# A nanobody against a bacterial isomerase, change by change

The starting design was a 119-residue nanobody set against (4S)-4-hydroxy-5-phosphonooxypentane-2,3-dione isomerase from Pseudomonadota. Every structure and binding outcome here came from computation, and none from experiment. Residues are numbered sequentially along each chain, not by an antibody scheme.

Target sequence: MPNLVLVVNVTVNPEHTEALKPAMLENAANSVKEDGCLQFDVIQSQDDENTFLFYEVYIDADALASHRETPHFLKYWNMMQELGDGVKRTAQLHDLIS

Starting nanobody: EVQLVESGGGVVQPGGSLRLSCAASGFTVSDYAMSWVRQAPGKGPEWVSSIFPRKGTTLYADSVKGRFTISRDNSKNTLYLQMNSLRPEDTALYYCAKEDLLTGDSEYSSQGTLVTVSS

The two are predicted to dock like this:
Amino acid sequence: MPNLVLVVNVTVNPEHTEALKPAMLENAANSVKEDGCLQFDVIQSQDDENTFLFYEVYIDADALASHRETPHFLKYWNMMQELGDGVKRTAQLHDLIS
Amino acid sequence: EVQLVESGGGVVQPGGSLRLSCAASGFTVSDYAMSWVRQAPGKGPEWVSSIFPRKGTTLYADSVKGRFTISRDNSKNTLYLQMNSLRPEDTALYYCAKEDLLTGDSEYSSQGTLVTVSS
């Protein structure tokens, strides 16, 4: 079975970007320590510094579900909820075919 | 069809308690992150609390931590918010929401249940 790839698009209101960016990086740094997380890149757009892409790779669906139970994910999610409409997020799953 | 129907609001004095209920249909409550969100008059929506799928880890806004408890009853497919030590600033219309952790979309109850805290 192929590994899972989650591509996340995040747009942050400009007043929140500098505060949220360290939280994105902390989540990524801890996520790659999970047994089932193979890659977690935080990518900032060259055209718009308030737009980000996360490239996340997990070994399977159970690994992704376990990621959502980790303290580092929950901390980041909580911060996004406190910001409300100040942050927009979309994501899509893919199979890794290479 | 996803439906969320909330109840349990009312008028209570400061320091009092209320328990809100949110009956869900069209999906299994324990499969999703579920939240309570409130909107005070003239204000935007404010996140209150969430319960996560599977293990049921709970999270709270700082403004309600220690006073409110979110829970769910999977046999009734129902979400609850136990609100204790209520304050006038808790006065709001309370909504429950189904959160999609993949997309970040939220699906709110349509009506809300009004909580009024006043002497």

The nanobody lay mainly across a helical face of the target. From its framework, Trp47 rested on target Trp77, Asn78, Gln81 and Glu82. Binder Ser50, Phe52, Thr57 and Leu59, in and around the second binding loop (CDR2), together covered target Phe73, Leu74 and Trp77. In the same loop, Arg54 lay against target Ala65 and formed a salt bridge with target Glu69, which binder Lys55 also touched. From CDR3, Leu101 met target Arg68 and Trp77, while Leu102 reached target Leu64 and Leu93.

Mutant 1. Lys55Arg made for a better predicted binder than the starting design. The lysine had simply rested against target Glu69, whereas the arginine made a backbone hydrogen bond with it. Next door, binder Arg54 traded its salt bridge to target Glu69 for one to target Asp62 and a hydrogen bond to target Ser66. Since the charge was conserved, the benefit may have come from this resettling of CDR2. The change was carried forward.

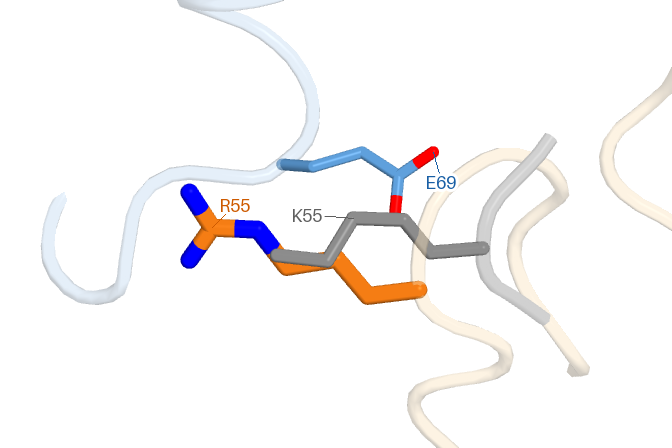
Lys55Arg beside target Glu69, with the old side chain in gray, the new one in orange and the target residue in blue. Only one of the repeated predictions is pictured each time, with dashes for its possible hydrogen bonds; a bond that most other predictions lack is treated as absent in the text.

Mutant 2. With Phe52Thr+Arg55Lys+Thr103Gln, the interface was predicted to bind far worse than in the best design so far. Binder Phe52 had covered target Glu69, Leu74 and Trp77, but threonine offered only a hydrogen bond to Glu69. Returning to Lys55 removed that position's backbone bond, and Gln103, like the threonine before it, only brushed the target. Losing the aromatic ring and undoing the earlier change probably both hurt, although their shares could not be separated.

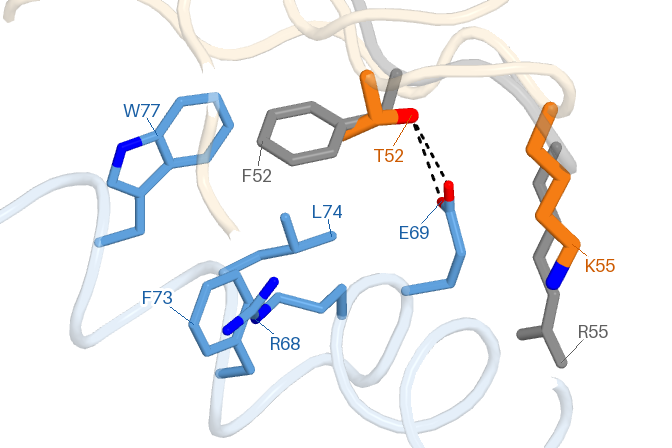
Phe52Thr and Arg55Lys with target Arg68, Glu69, Phe73, Leu74 and Trp77.

Mutant 3. After Arg54Glu, the binder showed a large loss in predicted affinity. The arginine had tied together target Asp62, Ala65, Ser66 and Glu69, while the glutamate merely grazed Ala65. A negative side chain was probably unwelcome between two target acids, and new bonds from binder Arg55 and Thr57 to target Glu69 did not make up the difference.

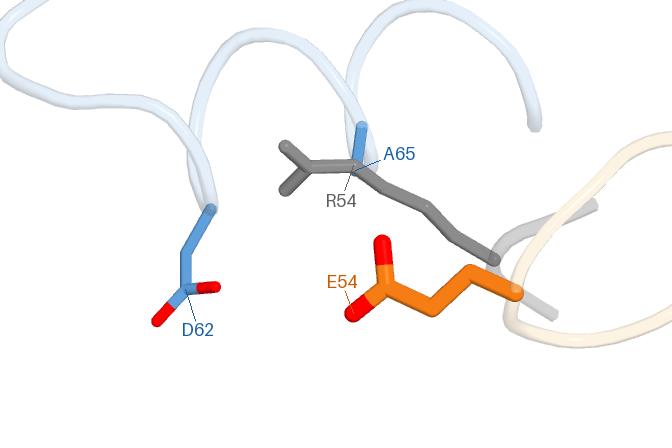
Arg54Glu near target Asp62 and Ala65, with the old binder laid onto the new pose.

Mutant 4. The modelled grip of Ser35Met+Arg54Leu+Thr103Leu on the target loosened. Binder Leu54 lay against target Ser66 and Glu69 and kept the backbone bond to Glu69, but its hydrocarbon side chain could not reproduce the salt bridge to target Asp62. Framework Met35 found no steady partner, and binder Leu103 only skimmed target Ala91. Position 54 was the likeliest cause, though it was not isolated here.

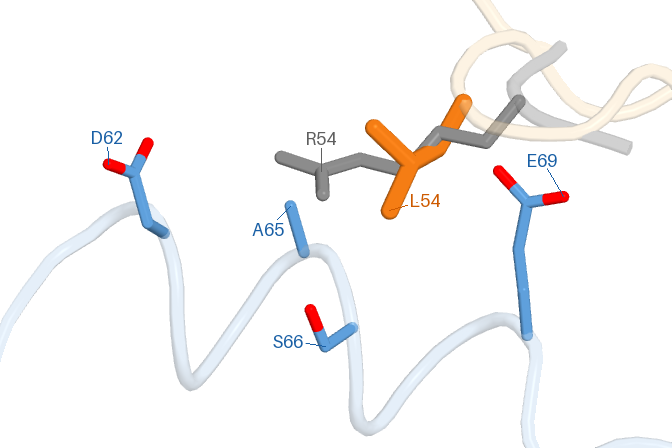
Arg54Leu with target Asp62, Ala65, Ser66 and Glu69.

Mutant 5. Arg54Ser sharply reduced predicted engagement with the target. The short serine scarcely reached target Glu69 and made none of the arginine's other contacts. Farther away, binder Trp47 and Ser50 came off target Trp77. Because serine brought no negative charge, this suggested that removing arginine's reach and bonds was costly even without repulsion.

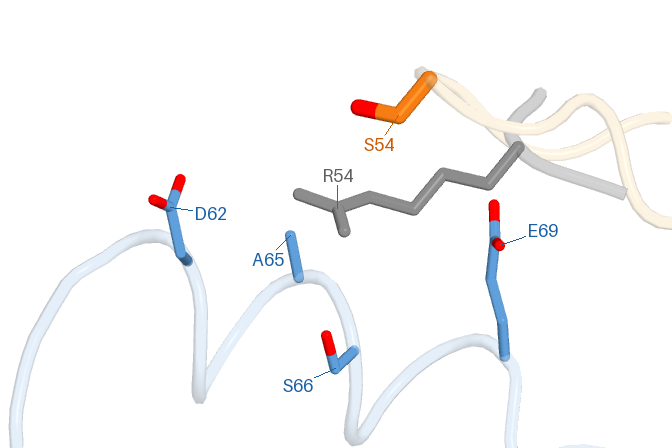
Arg54Ser beside target Asp62, Ala65, Ser66 and Glu69.

Mutant 6. Gly104Trp made for a better binder in the prediction. With no side chain, this CDR3 position had only grazed target Arg89. Tryptophan settled against target Phe73, Tyr76, Trp77, Met80 and Arg89, a largely nonpolar patch suited to a broad ring. That added packing apparently outweighed losses elsewhere, including the backbone bond from binder Arg55 to target Glu69. Gly104Trp joined Lys55Arg in the best design so far.

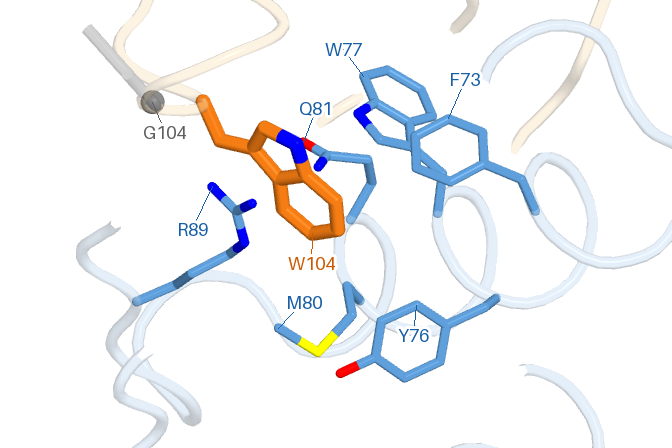
Gly104Trp among target Phe73, Tyr76, Trp77, Met80, Gln81 and Arg89.

Mutant 7. With Thr28Ser, the interface was expected to bind about the same. Neither side chain at this CDR1 position made a lasting contact with the target, so removing a methyl group probably had little to disturb. Thr28 stayed.

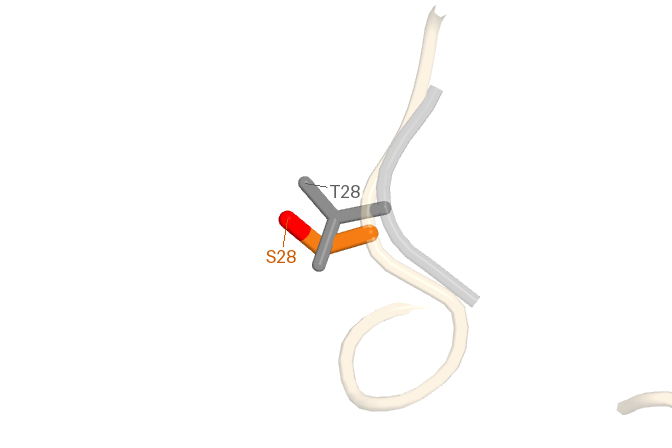
Thr28Ser, with no target residue close enough to be drawn.

Mutant 8. After Arg54Met+Leu59Asp+Glu99Asp, computed affinity fell far below that of the best design so far. Binder Met54 lay along target Ala65 and Ser66 but could not pair with target Asp62. Binder Asp59 put a charge where leucine had covered target Leu74 and Trp77, and it hardly touched them. In CDR3, the shorter Asp99 lost the glutamate's contact with target Trp77. Each change gave something up, so none could be blamed alone.

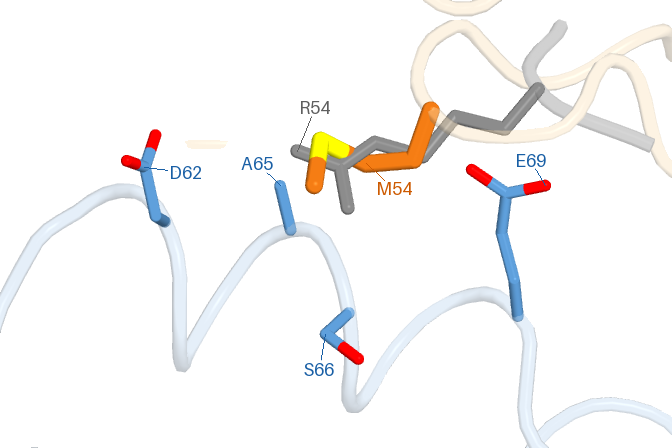
Arg54Met with target Asp62, Ala65, Ser66 and Glu69.

Mutant 9. The predicted grip of Val29Ile+Trp104Gly+Ser106Arg tightened. In CDR3, Arg106 made a hydrogen bond to target Gln81 where serine had had no steady partner, while CDR1 position 29 made no lasting contact before or after. Restoring Gly104 surrendered the tryptophan's packing, but binder Phe52 and Pro53 closed onto target Glu69, and binder Arg55 regained its backbone bond there. The contacts did not clearly explain why this trade paid off. The best design so far now carried Val29Ile+Lys55Arg+Ser106Arg.

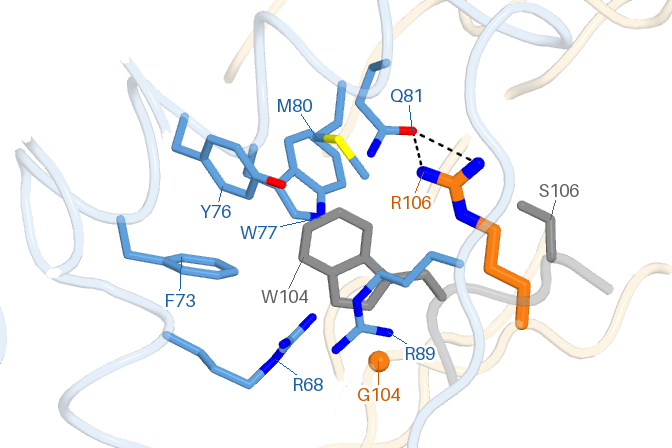
Trp104Gly and Ser106Arg with target Arg68, Phe73, Tyr76, Trp77, Met80, Gln81 and Arg89.

Mutant 10. Gly104Leu left predicted engagement comparable to that of the best design so far. Leucine lay against target Arg68, Phe73 and Trp77, far more contact than glycine had offered. However, the salt bridge from binder Glu99 to target Arg68 disappeared, as did the bond from binder Arg106 to target Gln81. Gains and losses may have cancelled, and Gly104 was kept.

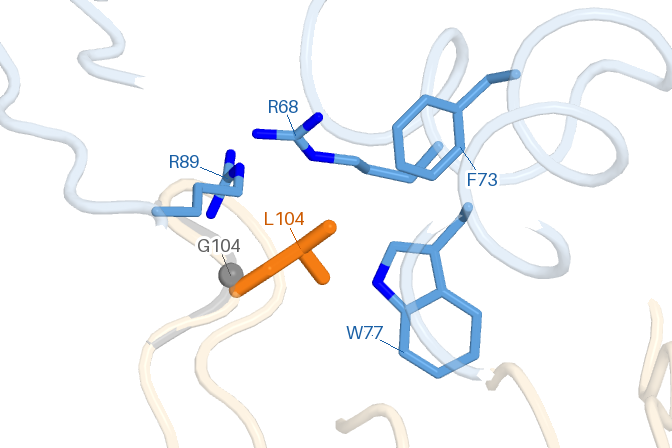
Gly104Leu near target Arg68, Phe73, Trp77 and Arg89.

Mutant 11. Glu99Arg made for a far worse predicted binder. The glutamate had paired with target Arg68, but the mutant could not be placed reliably on the target, so there were no new contacts to read. The salt bridge had vanished without net cost in mutant 10. The likelier problem was therefore the arrival of a bulky positive group near the target's own arginine.

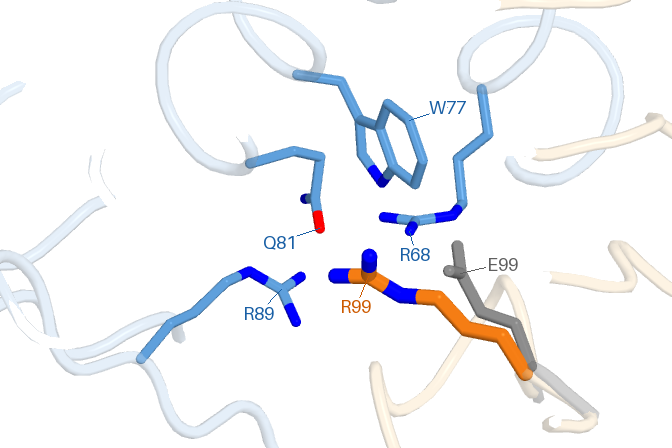
Glu99Arg laid onto the earlier design's pose, with target Arg68, Trp77, Gln81 and Arg89.

Mutant 12. For Arg106Glu, the modelled interface bound much as before. The hydrogen bond to target Gln81 was lost and the glutamate found no steady partner, but neighboring binder Asp105 gained a salt bridge with target Arg89. Either that compensated or the original bond mattered little, a reason not to credit Arg106 alone for mutant 9. The change was not kept.

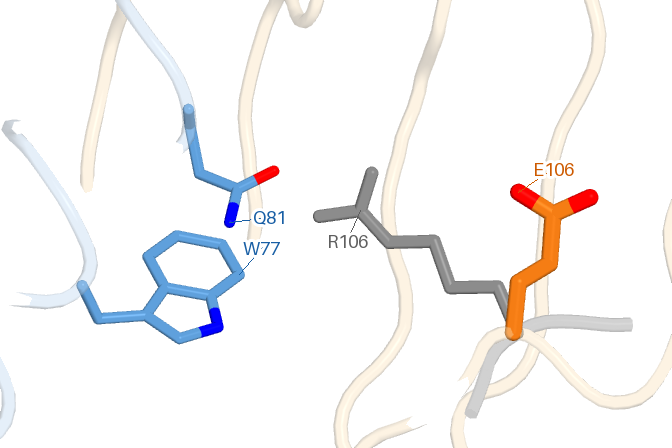
Arg106Glu with target Trp77 and Gln81.

Mutant 13. After Arg54Ser, now made in the newer background, the binder again showed a large drop in expected affinity. Serine held none of the arginine's contacts with target Asp62, Ala65, Ser66 and Glu69. Binder Phe52 and Pro53 also left target Glu69, suggesting that Arg54 had helped seat the surrounding loop.

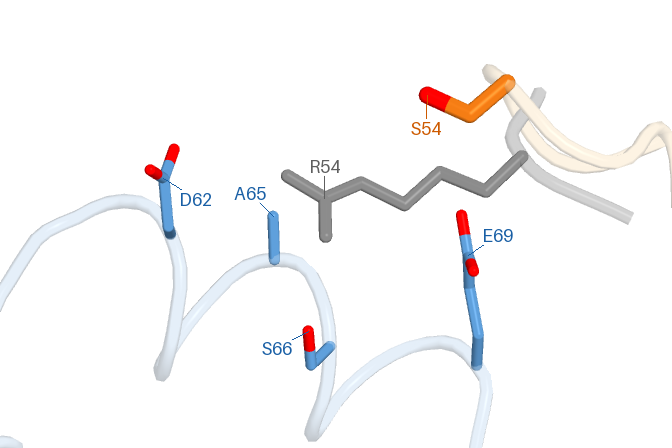
Arg54Ser with target Asp62, Ala65, Ser66 and Glu69.

Mutant 14. With Asp105Asn, the computed grip neither tightened nor loosened appreciably. The CDR3 aspartate had only brushed the target strand at Arg89 and Ala91, whereas the neutral amide formed a hydrogen bond to the backbone of Ala91. Binder Glu99 also gained a bond to target Trp77. Such bonds may do little more than replace bonds to water, and Asp105 stayed.

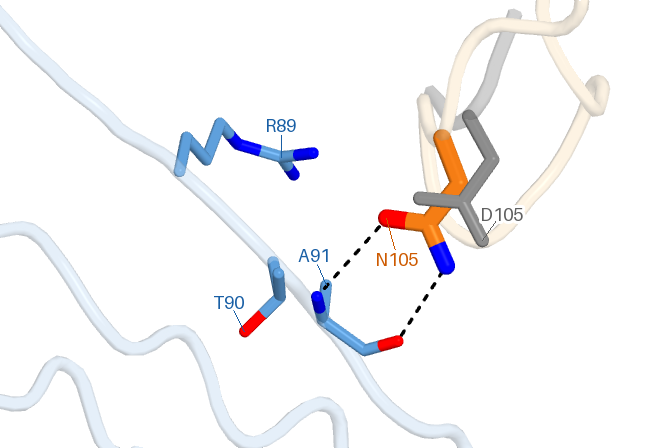
Asp105Asn beside target Arg89, Thr90 and Ala91.

Mutant 15. Phe52Met+Arg54Ser+Leu102Ser left predicted engagement about level with the best design so far. Binder Met52 still covered target Leu74 and Trp77, while Ser54 only grazed target Glu69. Binder Ser102 gave up the leucine's contacts with target Ala61, Leu64 and Ala65, but stayed on target Leu93 and hydrogen-bonded to target Arg68. Binder Arg55 gained a salt bridge with target Glu69. Since Arg54Ser alone had been so costly, the accompanying changes apparently compensated, though their separate roles were unknown. None was carried forward.

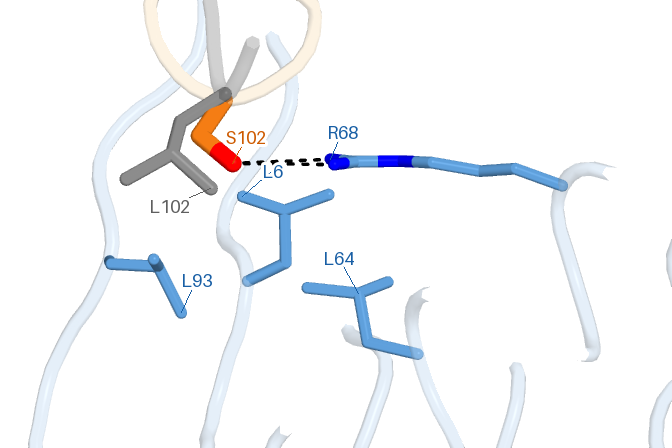
Leu102Ser with target Leu6, Leu64, Arg68 and Leu93, the old binder laid onto the new pose.

Mutant 16. Phe52Trp made for a much worse binder in the model. Like phenylalanine, tryptophan covered target Leu74 and Trp77, and it added contact with target Phe73 and a hydrogen bond to the backbone of target Arg68. Yet binder Arg54 lost its bonds to target Asp62 and Ser66. The larger ring probably displaced the loop, gaining contacts at its neighbor's expense.

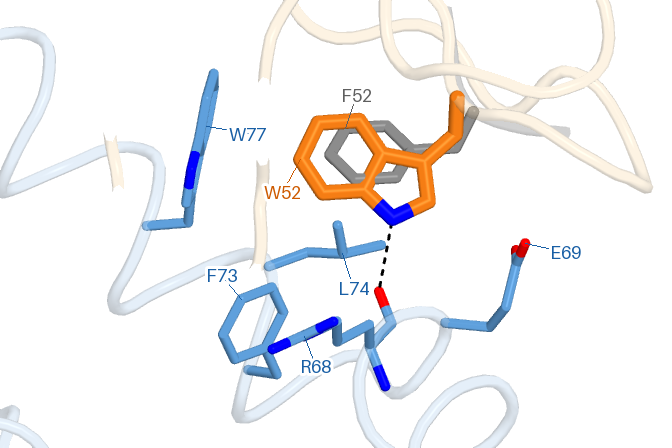
Phe52Trp among target Arg68, Glu69, Phe73, Leu74 and Trp77.

Mutant 17. With Pro53Leu, the interface was predicted to bind far worse. Leucine kept the proline's contact with target Glu69 and added target Arg68, but binder Arg54 lost its salt bridge to target Asp62 and its seat on target Ala65. Proline restricts the backbone, so it may have held CDR2 in a shape that aimed the arginine at the helix.

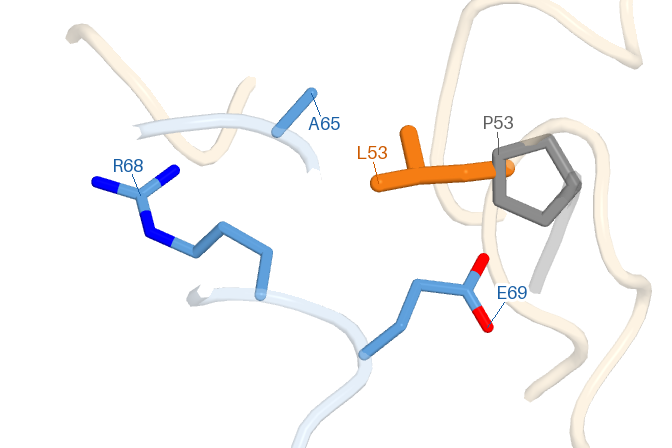
Pro53Leu near target Ala65, Arg68 and Glu69.

Mutant 18. After Gly104Asp, the binder lost predicted affinity relative to the best design so far. Where glycine had made only glancing contact, aspartate formed a salt bridge with target Arg89 and rested on target Ala91. Elsewhere in CDR3, Glu99 lost its bridge to target Arg68, Leu102 left target Leu93, and Thr103 lost its backbone bond to target Arg89. The new charge pair seemed to cost more in loop rearrangement than it returned.

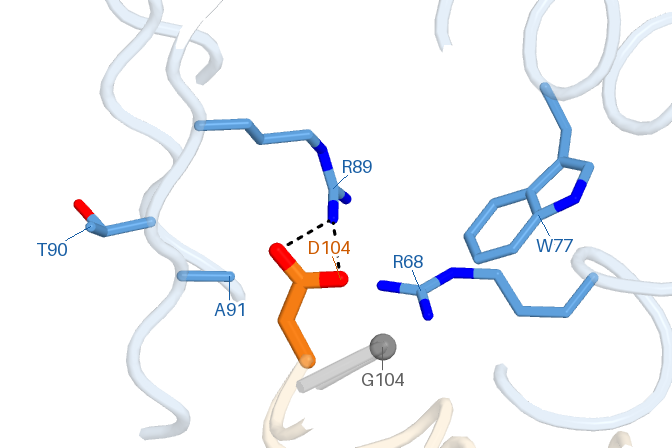
Gly104Asp with target Arg68, Trp77, Arg89, Thr90 and Ala91.

The best design overall was mutant 9, which differed from the start by Val29Ile+Lys55Arg+Ser106Arg. It was predicted to bind far better than the starting nanobody, and its interface was modelled with confidence.

Final nanobody: EVQLVESGGGVVQPGGSLRLSCAASGFTISDYAMSWVRQAPGKGPEWVSSIFPRRGTTLYADSVKGRFTISRDNSKNTLYLQMNSLRPEDTALYYCAKEDLLTGDREYSSQGTLVTVSS

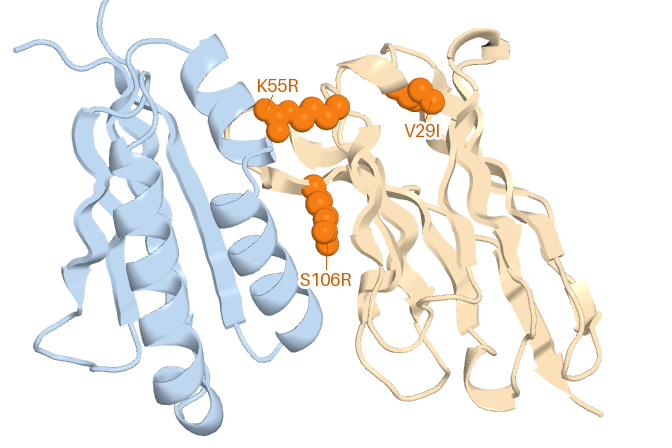
The whole final complex, with the target in pale blue, the binder in pale orange and the side chains that differ from the start as orange spheres.

The predictions favored a binder that met the target's acidic stretch, from Asp62 to Glu69, with a well-seated, positively charged CDR2. That meant arginine at 54 to reach target Asp62 and Ser66, arginine over lysine at 55, and proline at 53. Replacing Arg54 was tolerated only alongside Phe52Met+Leu102Ser.

The favored design also covered target Leu74 and Trp77 with largely nonpolar side chains, chiefly binder Trp47, Phe52 and Leu59, with phenylalanine suiting position 52 far better than tryptophan. In CDR3, Glu99 faced target Arg68 and Leu102 covered the patch around target Leu64 and Leu93. Binder position 104 accepted glycine or a large nonpolar residue, with tryptophan helping in one background, while positions 28, 105 and 106 tolerated the single changes tried.

The predictions argued against reversing the charge at binder positions 54 or 99, placing an acid at 104 and, less certainly, placing one at 59. They also warned against adding bulk at 52 or 53, where new local contacts came at the price of Arg54's hold on the target.